Researcher: How does a nanobody grip a site where greasy side chains sit among polar loops and charged groups? The target is a RidA family protein from Alphaproteobacteria.

Target sequence: MKNTAQMRAVNPADINIPNISQAVLVESGKLLFLSGHVPLREDGSIAGPSLEDQLEQAFLNLKATLHAADADFSNVARMTIYIRNLSTTDLAIIRAVRDRHIHHRRPPASALIGVAELYNPDVRVEIDAIAAIA

Starting nanobody, numbered sequentially along the chain: QVQLVESGGGLVQAGGSLRLSCAASGYTSSIYQMGWYRQAPGKERELVAGISIGDGLTYYADSVKGRFTISRDNAKNTVYLQMNSLKPEDTAVYYCAAFIVGFGFSEYWGQGTQVTVSS

Here is the predicted structure of the unmutated complex.
């Protein structure tokens, strides 16, 4: 059984960015606020060192939190990806990993933000989200 | 919309040089980064070099450091890839990419230009 709130994408008439909604309107349901997730494995080690491995682990950690609320990526209304040193980062990797995990029919509202530091120098990425559940 | 047109590909002997150009047109004011990527047959597309528009910082794949140089002509919205000391392993289709901010995060790709390095 899919855990659905009523949500819809809201985009200005001339704006169509693949796999990104300009806004997501939550029309009903409960809001789930997800903490920032970093690429820690279950044993506490940091994934990587490649950016791709860190992104994948951070998304898997986010998925685990969603599943704890009987939700999945189709429930995600908004997502923010924080990247250390964005100006020297391979941006195509970020879209490739993100697009493997998100809900494509109603994609989340999205921000990609460069930061100077994350909590640990070996961490390159953190992801938070807001979801809507029944 | 952004359109990207690559040029400068071709056949070259190992040890030789080529210079690729990528001209961006359309809505270019929101471009955050531009870069060169390449795809050899049977392999995934991979980063070669990138340049951030705002701060001008450049970055390179390890396999091309010291041999390739990315540069930009701000007035023309054109990026260049100078490829020196070419090796047969550099043979691939080379793609220009532009990464845009302003209405979320989006990417645009050129059609690609073939680079073939003969031994």
């Amino acid at each position: 059984m899919k855990n659905t709130a009523q949500m819809r994408a809201v985009n200005p008439a001339d704006i169509n960015i693949p796999n990104i909604s300009q806004a997501v309107l939550v029309e009903s349901g409960k809001l789930l606020f997800l903490s920032g997730h970093v690429p820690l494995r279950e044993d506490g080690s940091i994934a990587g060192p490649s950016l791709e491995d860190q992104l994948e682990q951070a998304f898997l950690n986010l998925k685990a939190t969603l599943h704890a609320a009987d939700a999945d990526f189709s429930n995600v209304a908004r997502m923010t990806i924080y990247i250390r040193n964005l100006s020297t980062t391979d941006l195509a990797i970020i879209r490739a990993v993100r697009d493997r995990h998100i809900h494509h029919r109603r994609p989340p509202a999205s921000a990609l933000i460069g930061v100077a530091e994350l909590y640990n120098p070996d961490v390159r990425v953190e992801i938070d989200a807001i979801a809507a559940i029944a | 919309q952004v359109q990207l047109v690559e040029s400068g590909g071709g056949l070259v002997q190992a040890g030789g040089s080529l210079r690729l150009s990528c001209a961006a047109s359309g809505y270019t004011s929101s471009i955050y980064q531009m870069g060169w990527y390449r795809q050899a047959p049977g392999k995934e597309r991979e980063l070669v070099a990138g340049i951030s528009i705002g701060d001008g910082l450049t970055y390179y794949a390890d396999s091309v450091k010291g041999r390739f140089t990315i540069s930009r002509d701000n007035a023309k919205n054109t990026v260049y890839l100078q490829m020196n000391s070419l090796k047969p392993e550099d043979t691939a289709v080379y793609y220009c990419a532009a990464f845009i901010v302003g209405f979320g995060f989006s990417e645009y790709w050129g059609q690609g230009t073939q680079v073939t390095v003969s031994s």

Modeller: The structures are computed, so every binding effect here is a prediction rather than a measurement. The target offers a loop from Leu86 to Asp90, a helix bearing Leu91, Ala92 and Arg95, and a patch around Ile15, Ile17 and Gln22. The nanobody's CDR1 and CDR2 meet the loop, its framework meets Asp90 and Ala92, and CDR3 spans the helix and patch.

Researcher: Can you tell me whether Y59V+F99Y+E107K improves affinity?

Modeller: No, predicted affinity drops sharply, and no reliable complex emerges. The binder's Tyr59 had touched target Thr88 and Thr89, Phe99 had covered Leu91 and Ala92, and Glu107 had lain against Arg95. Lysine might repel that arginine, but this round cannot separate the edits.

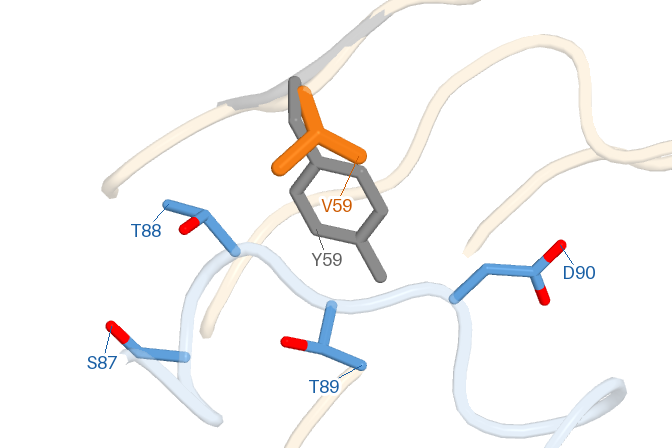
Y59V laid onto the earlier pose near target Ser87 to Asp90, with the old side chain gray, the new one orange and the target blue. In every panel, a dashed line is a polar contact in that particular model; the description keeps to bonds found in a majority of the models.

Researcher: True or false: with F103N, the binder no longer binds as well as the working design.

Modeller: False; it is predicted to bind about as well. This CDR3 position gives up its packing against target Ile15 and Gln22 but keeps its backbone hydrogen bond to Gln22, while binder Glu107 gains a salt bridge to Arg95. The ring seems dispensable, though the edit is not kept.

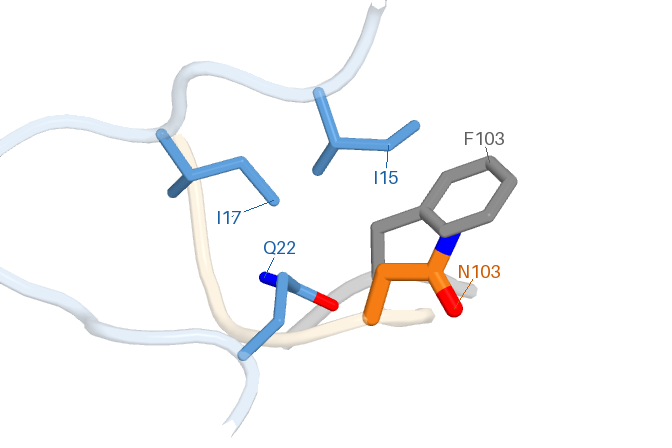
F103N beside target Ile15, Ile17 and Gln22.

Researcher: Is the F99Y variant a weaker or stronger partner?

Modeller: Much weaker, the prediction suggests, with no dependable placement on the target. Phe99 in CDR3 rests on target Leu91 and Ala92, which probably leave an added hydroxyl without room or a polar partner. This edit alone could account for the first round.

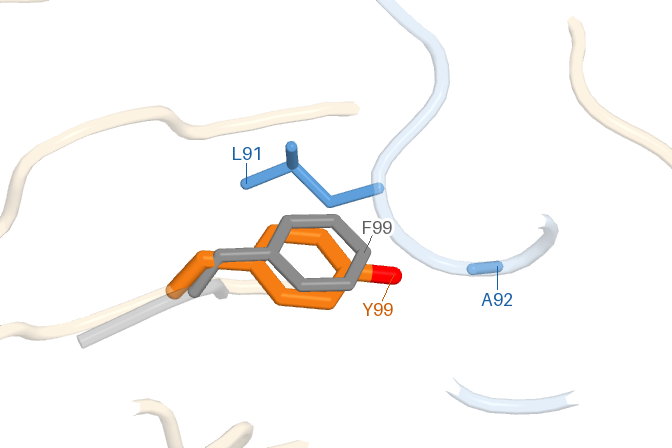
F99Y beside target Leu91 and Ala92.

Researcher: What would you expect from S52N?

Modeller: Expect weaker binding. Like serine, asparagine at this CDR2 position touches target Ser87 and hydrogen-bonds to its backbone, but binder Asp55 loses its own bond to Ser87. The larger side chain may disturb its neighbour.

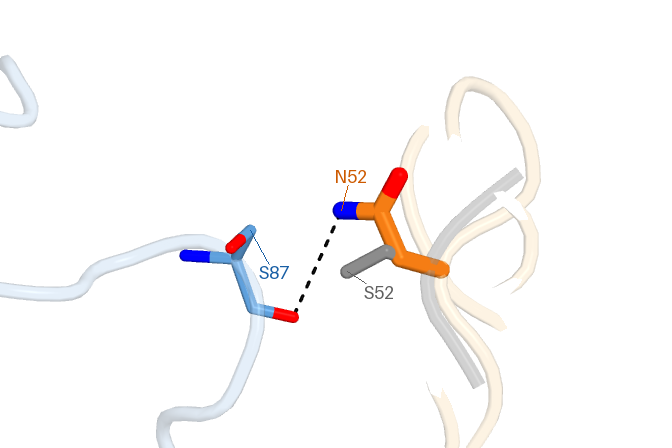
S52N beside target Ser87.

Researcher: Does the F105W variant lose affinity?

Modeller: Yes, predicted affinity falls. Phe105 in CDR3 nestles against target Leu91, Arg95 and Leu112. Tryptophan also reaches Ile20, Ile94 and Arg98, and binder Glu107 gains a salt bridge to Arg95, but the Leu91 contact and the backbone hydrogen bond to Arg95 disappear. The wider reach apparently does not repay those losses.

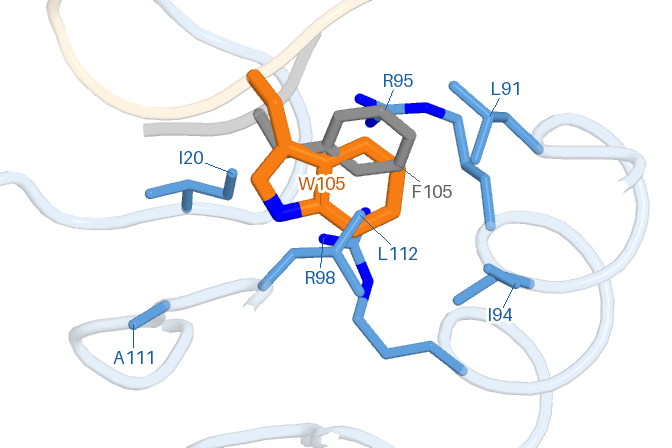
F105W among target Ile20, Leu91, Ile94, Arg95, Arg98 and Leu112.

Researcher: Does L57M+Y59W+F105W improve affinity?

Modeller: No, computed affinity drops steeply, and the binder has no convincing position. In CDR2, Leu57 had leaned on target Thr88, and Tyr59 on Thr88 and Thr89. F105W is already unfavorable alone; the other edits may add to the damage, but their shares are unknown.

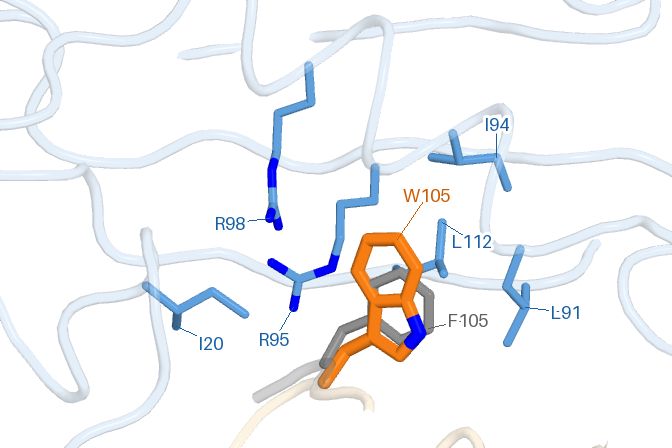
F105W near target Leu91, Ile94, Arg95 and Leu112.

Researcher: True or false: with F99M, the binder falls behind the working design.

Modeller: True, it is predicted to bind far less well, again without a trustworthy complex. Methionine is hydrophobic, but flexible rather than flat. Taken with the tyrosine result, this suggests that target Leu91 and Ala92 call for phenylalanine's particular shape as well as its greasiness.

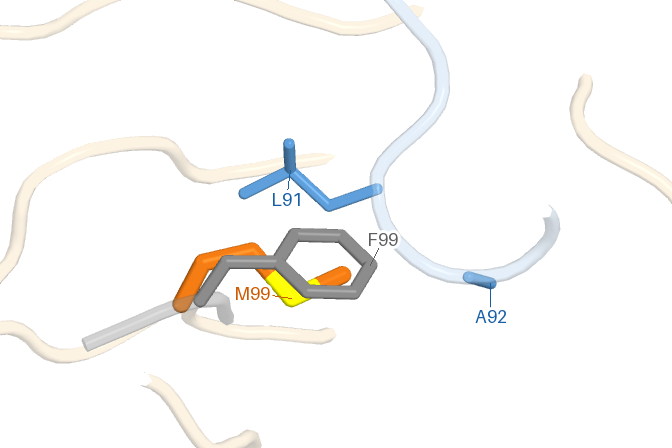
F99M beside target Leu91 and Ala92.

Researcher: Is the Y59N variant a weaker or stronger partner?

Modeller: Stronger, by prediction, and it becomes the working design. Asparagine still touches target Thr88 but gives up tyrosine's packing and backbone hydrogen bond at Thr89. A small amide may suit this polar loop, though the contacts do not explain the gain.

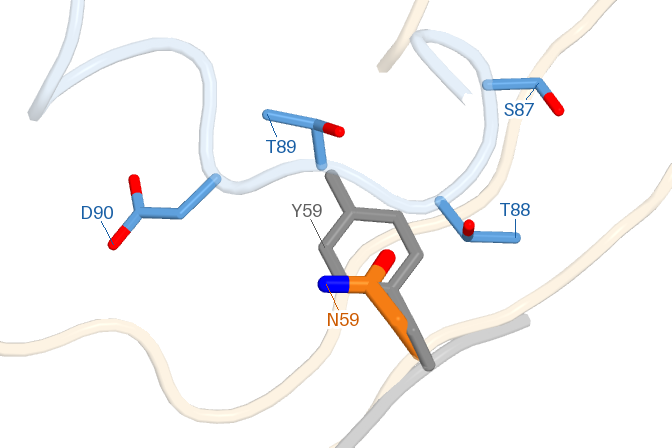
Y59N beside target Ser87, Thr88, Thr89 and Asp90.

Researcher: What would you expect if Y32W were added?

Modeller: Expect much weaker binding. Tyr32 in CDR1 lies against target Leu86, Ser87 and Leu91 and hydrogen-bonds to the Ser87 backbone. Tryptophan keeps only the leucines. Binder Gln33 also shifts the backbone hydrogen bond it makes in the working design from Thr89 to Ser87, so the bulkier ring probably unsettles the local fit.

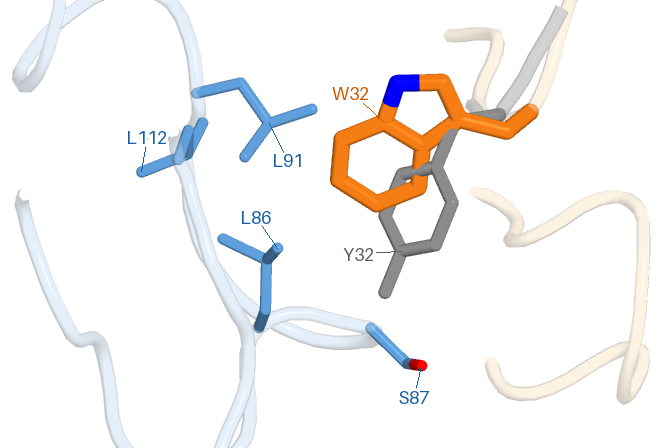
Y32W among target Leu86, Ser87, Leu91 and Leu112.

Researcher: Does the G102A variant lose affinity?

Modeller: No, it gains predicted affinity, and the edit joins Y59N in the working design. Neither residue at this CDR3 position makes lasting contact with the target. Alanine restricts the backbone more than glycine and might steady the loop, but that is an inference.

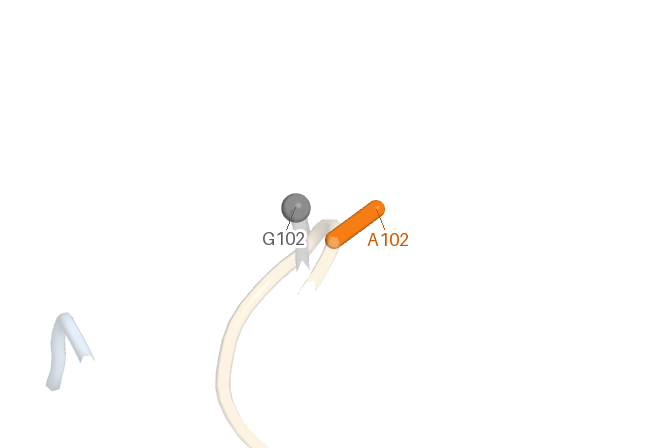
G102A, with no target residue close enough to be drawn.

Researcher: Can you tell me whether Y32F improves affinity?

Modeller: No, predicted affinity is steady, so Tyr32 stays. Phenylalanine loses the hydrogen bond to the target's Ser87 backbone but still covers Leu86, Ser87 and Leu91. Set beside tryptophan, this suggests that ring size matters more than the hydroxyl.

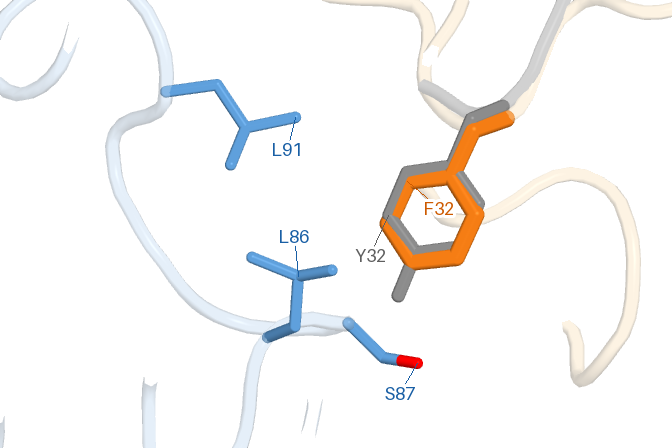
Y32F beside target Leu86, Ser87 and Leu91.

Researcher: True or false: N59F binds less well than the working design.

Modeller: False; it is modelled to bind about equally and is not adopted. In the current complex, binder Asn59 touches target Thr88 and hydrogen-bonds to its backbone. Phenylalanine trades that bond for packing across Thr88 and Thr89, apparently an even exchange.

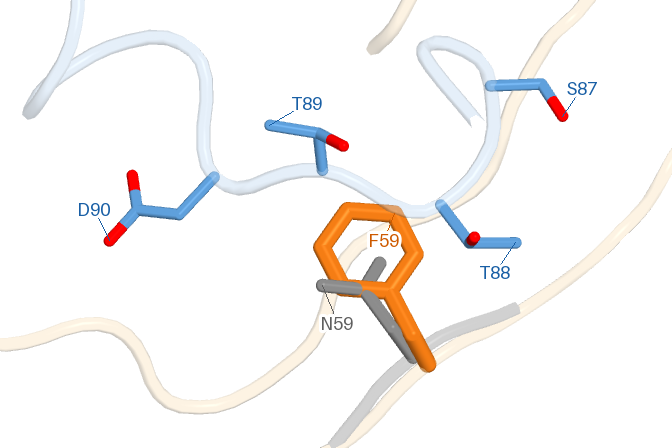
N59F beside target Ser87, Thr88, Thr89 and Asp90.

Researcher: Is F103E a weaker or stronger partner?

Modeller: Apparently neither, in the prediction, so Phe103 remains. Both residues hold target Gln22 through a backbone hydrogen bond. As with asparagine earlier, the main chain seems to matter more than the side chain.

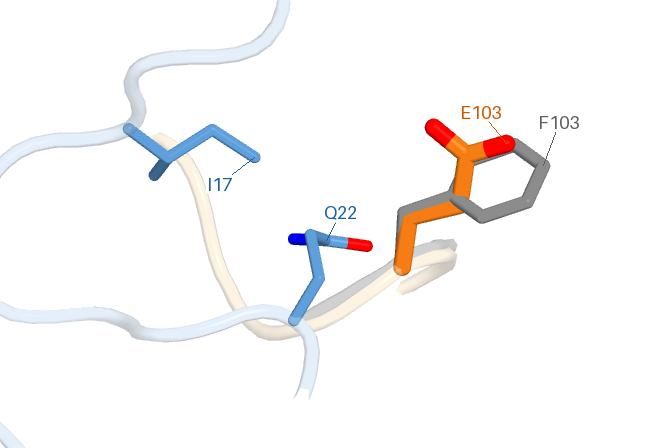
F103E beside target Ile17 and Gln22.

Researcher: What would you expect from L57D+N59F+S106A?

Modeller: Expect roughly unchanged binding, which leaves the working design as it is. Binder Asp57 keeps leucine's contact with target Thr88 and adds a hydrogen bond to Ser87, but Asp55 loses its bond there. Phe59 spreads over Thr88, Thr89 and Asp90, and Ala106 in CDR3 touches Ile17 as serine did. Gains and losses may cancel.

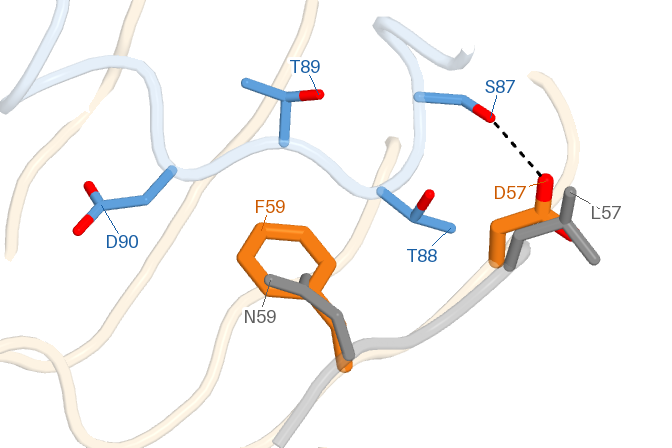
N59F and L57D beside target Ser87, Thr88, Thr89 and Asp90.

Researcher: Does S30L+N59F+S106A lose affinity?

Modeller: No, it gains predicted affinity, and all these edits enter the working design. Binder Phe59 again swaps the hydrogen bond for packing on target Thr88 and Thr89, and Ala106 keeps Ile17. Position 30 in CDR1 makes no persistent contact as serine or leucine. N59F alone was neutral, which points toward the other edits or the combination, but the contacts do not settle it.

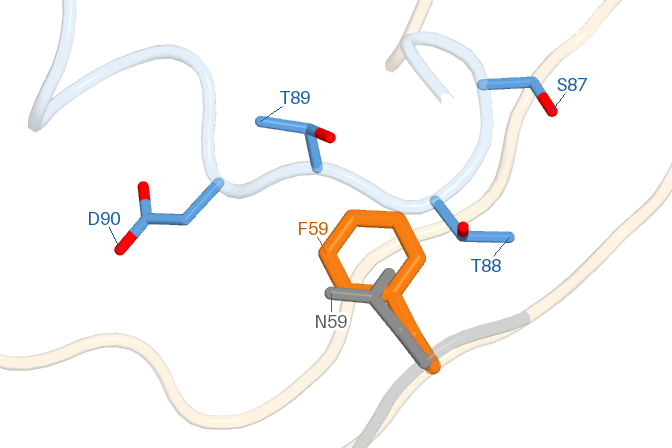
N59F near target Ser87, Thr88, Thr89 and Asp90.

Researcher: Does Y32D+T58Q+E107W improve affinity?

Modeller: No, predicted affinity plunges, and no credible complex forms. Aspartate removes the binder ring that covered target Leu86 and Leu91, while tryptophan replaces the acid beside Arg95. Thr58 in CDR2 had no stable contact. Losing the ring is a plausible cause, but no edit is isolated.

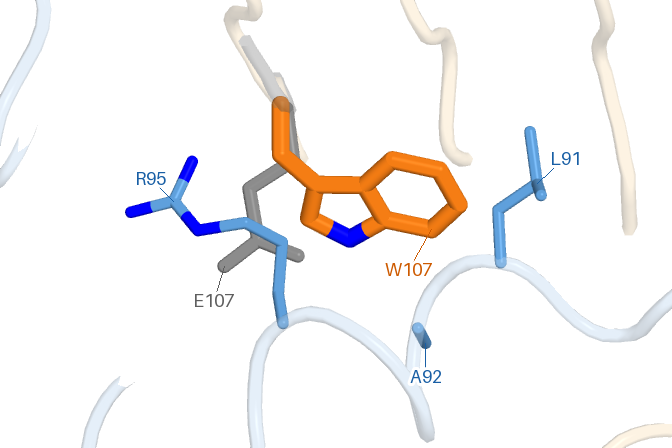
E107W laid onto the earlier pose near target Leu91, Ala92 and Arg95.

Researcher: Which design comes out best overall?

Modeller: The one carrying S30L+Y59F+G102A+S106A relative to the start. It is predicted to bind far better, with a confidently modelled interface.

Final sequence: QVQLVESGGGLVQAGGSLRLSCAASGYTSLIYQMGWYRQAPGKERELVAGISIGDGLTFYADSVKGRFTISRDNAKNTVYLQMNSLKPEDTAVYYCAAFIVAFGFAEYWGQGTQVTVSS

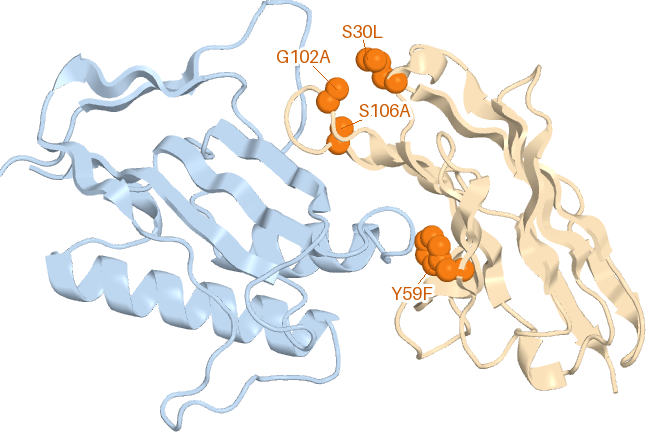
The whole final complex, with the target pale blue, the binder pale orange and the side chains that differ from the start as orange spheres.

Researcher: What does this target want from a binder?

Modeller: The predictions favor closely fitting rings around target Leu91: tyrosine or phenylalanine at binder position 32, and phenylalanine at 99 and 105. Along the polar loop, they favor small Ser52, with Asp55 bonding to target Ser87, and either asparagine or phenylalanine at 59. The binder's Gln33 and framework Tyr37 also hydrogen-bond to Thr89 and Asp90, though neither is varied.

Position 103 tolerates polar side chains while its backbone holds target Gln22. Away from direct contact, the predictions favor alanine at 102, and Leu30 and Ala106 are supported only as part of a combination. They argue against tryptophan at 32 or 105, tyrosine or methionine at 99, and asparagine at 52.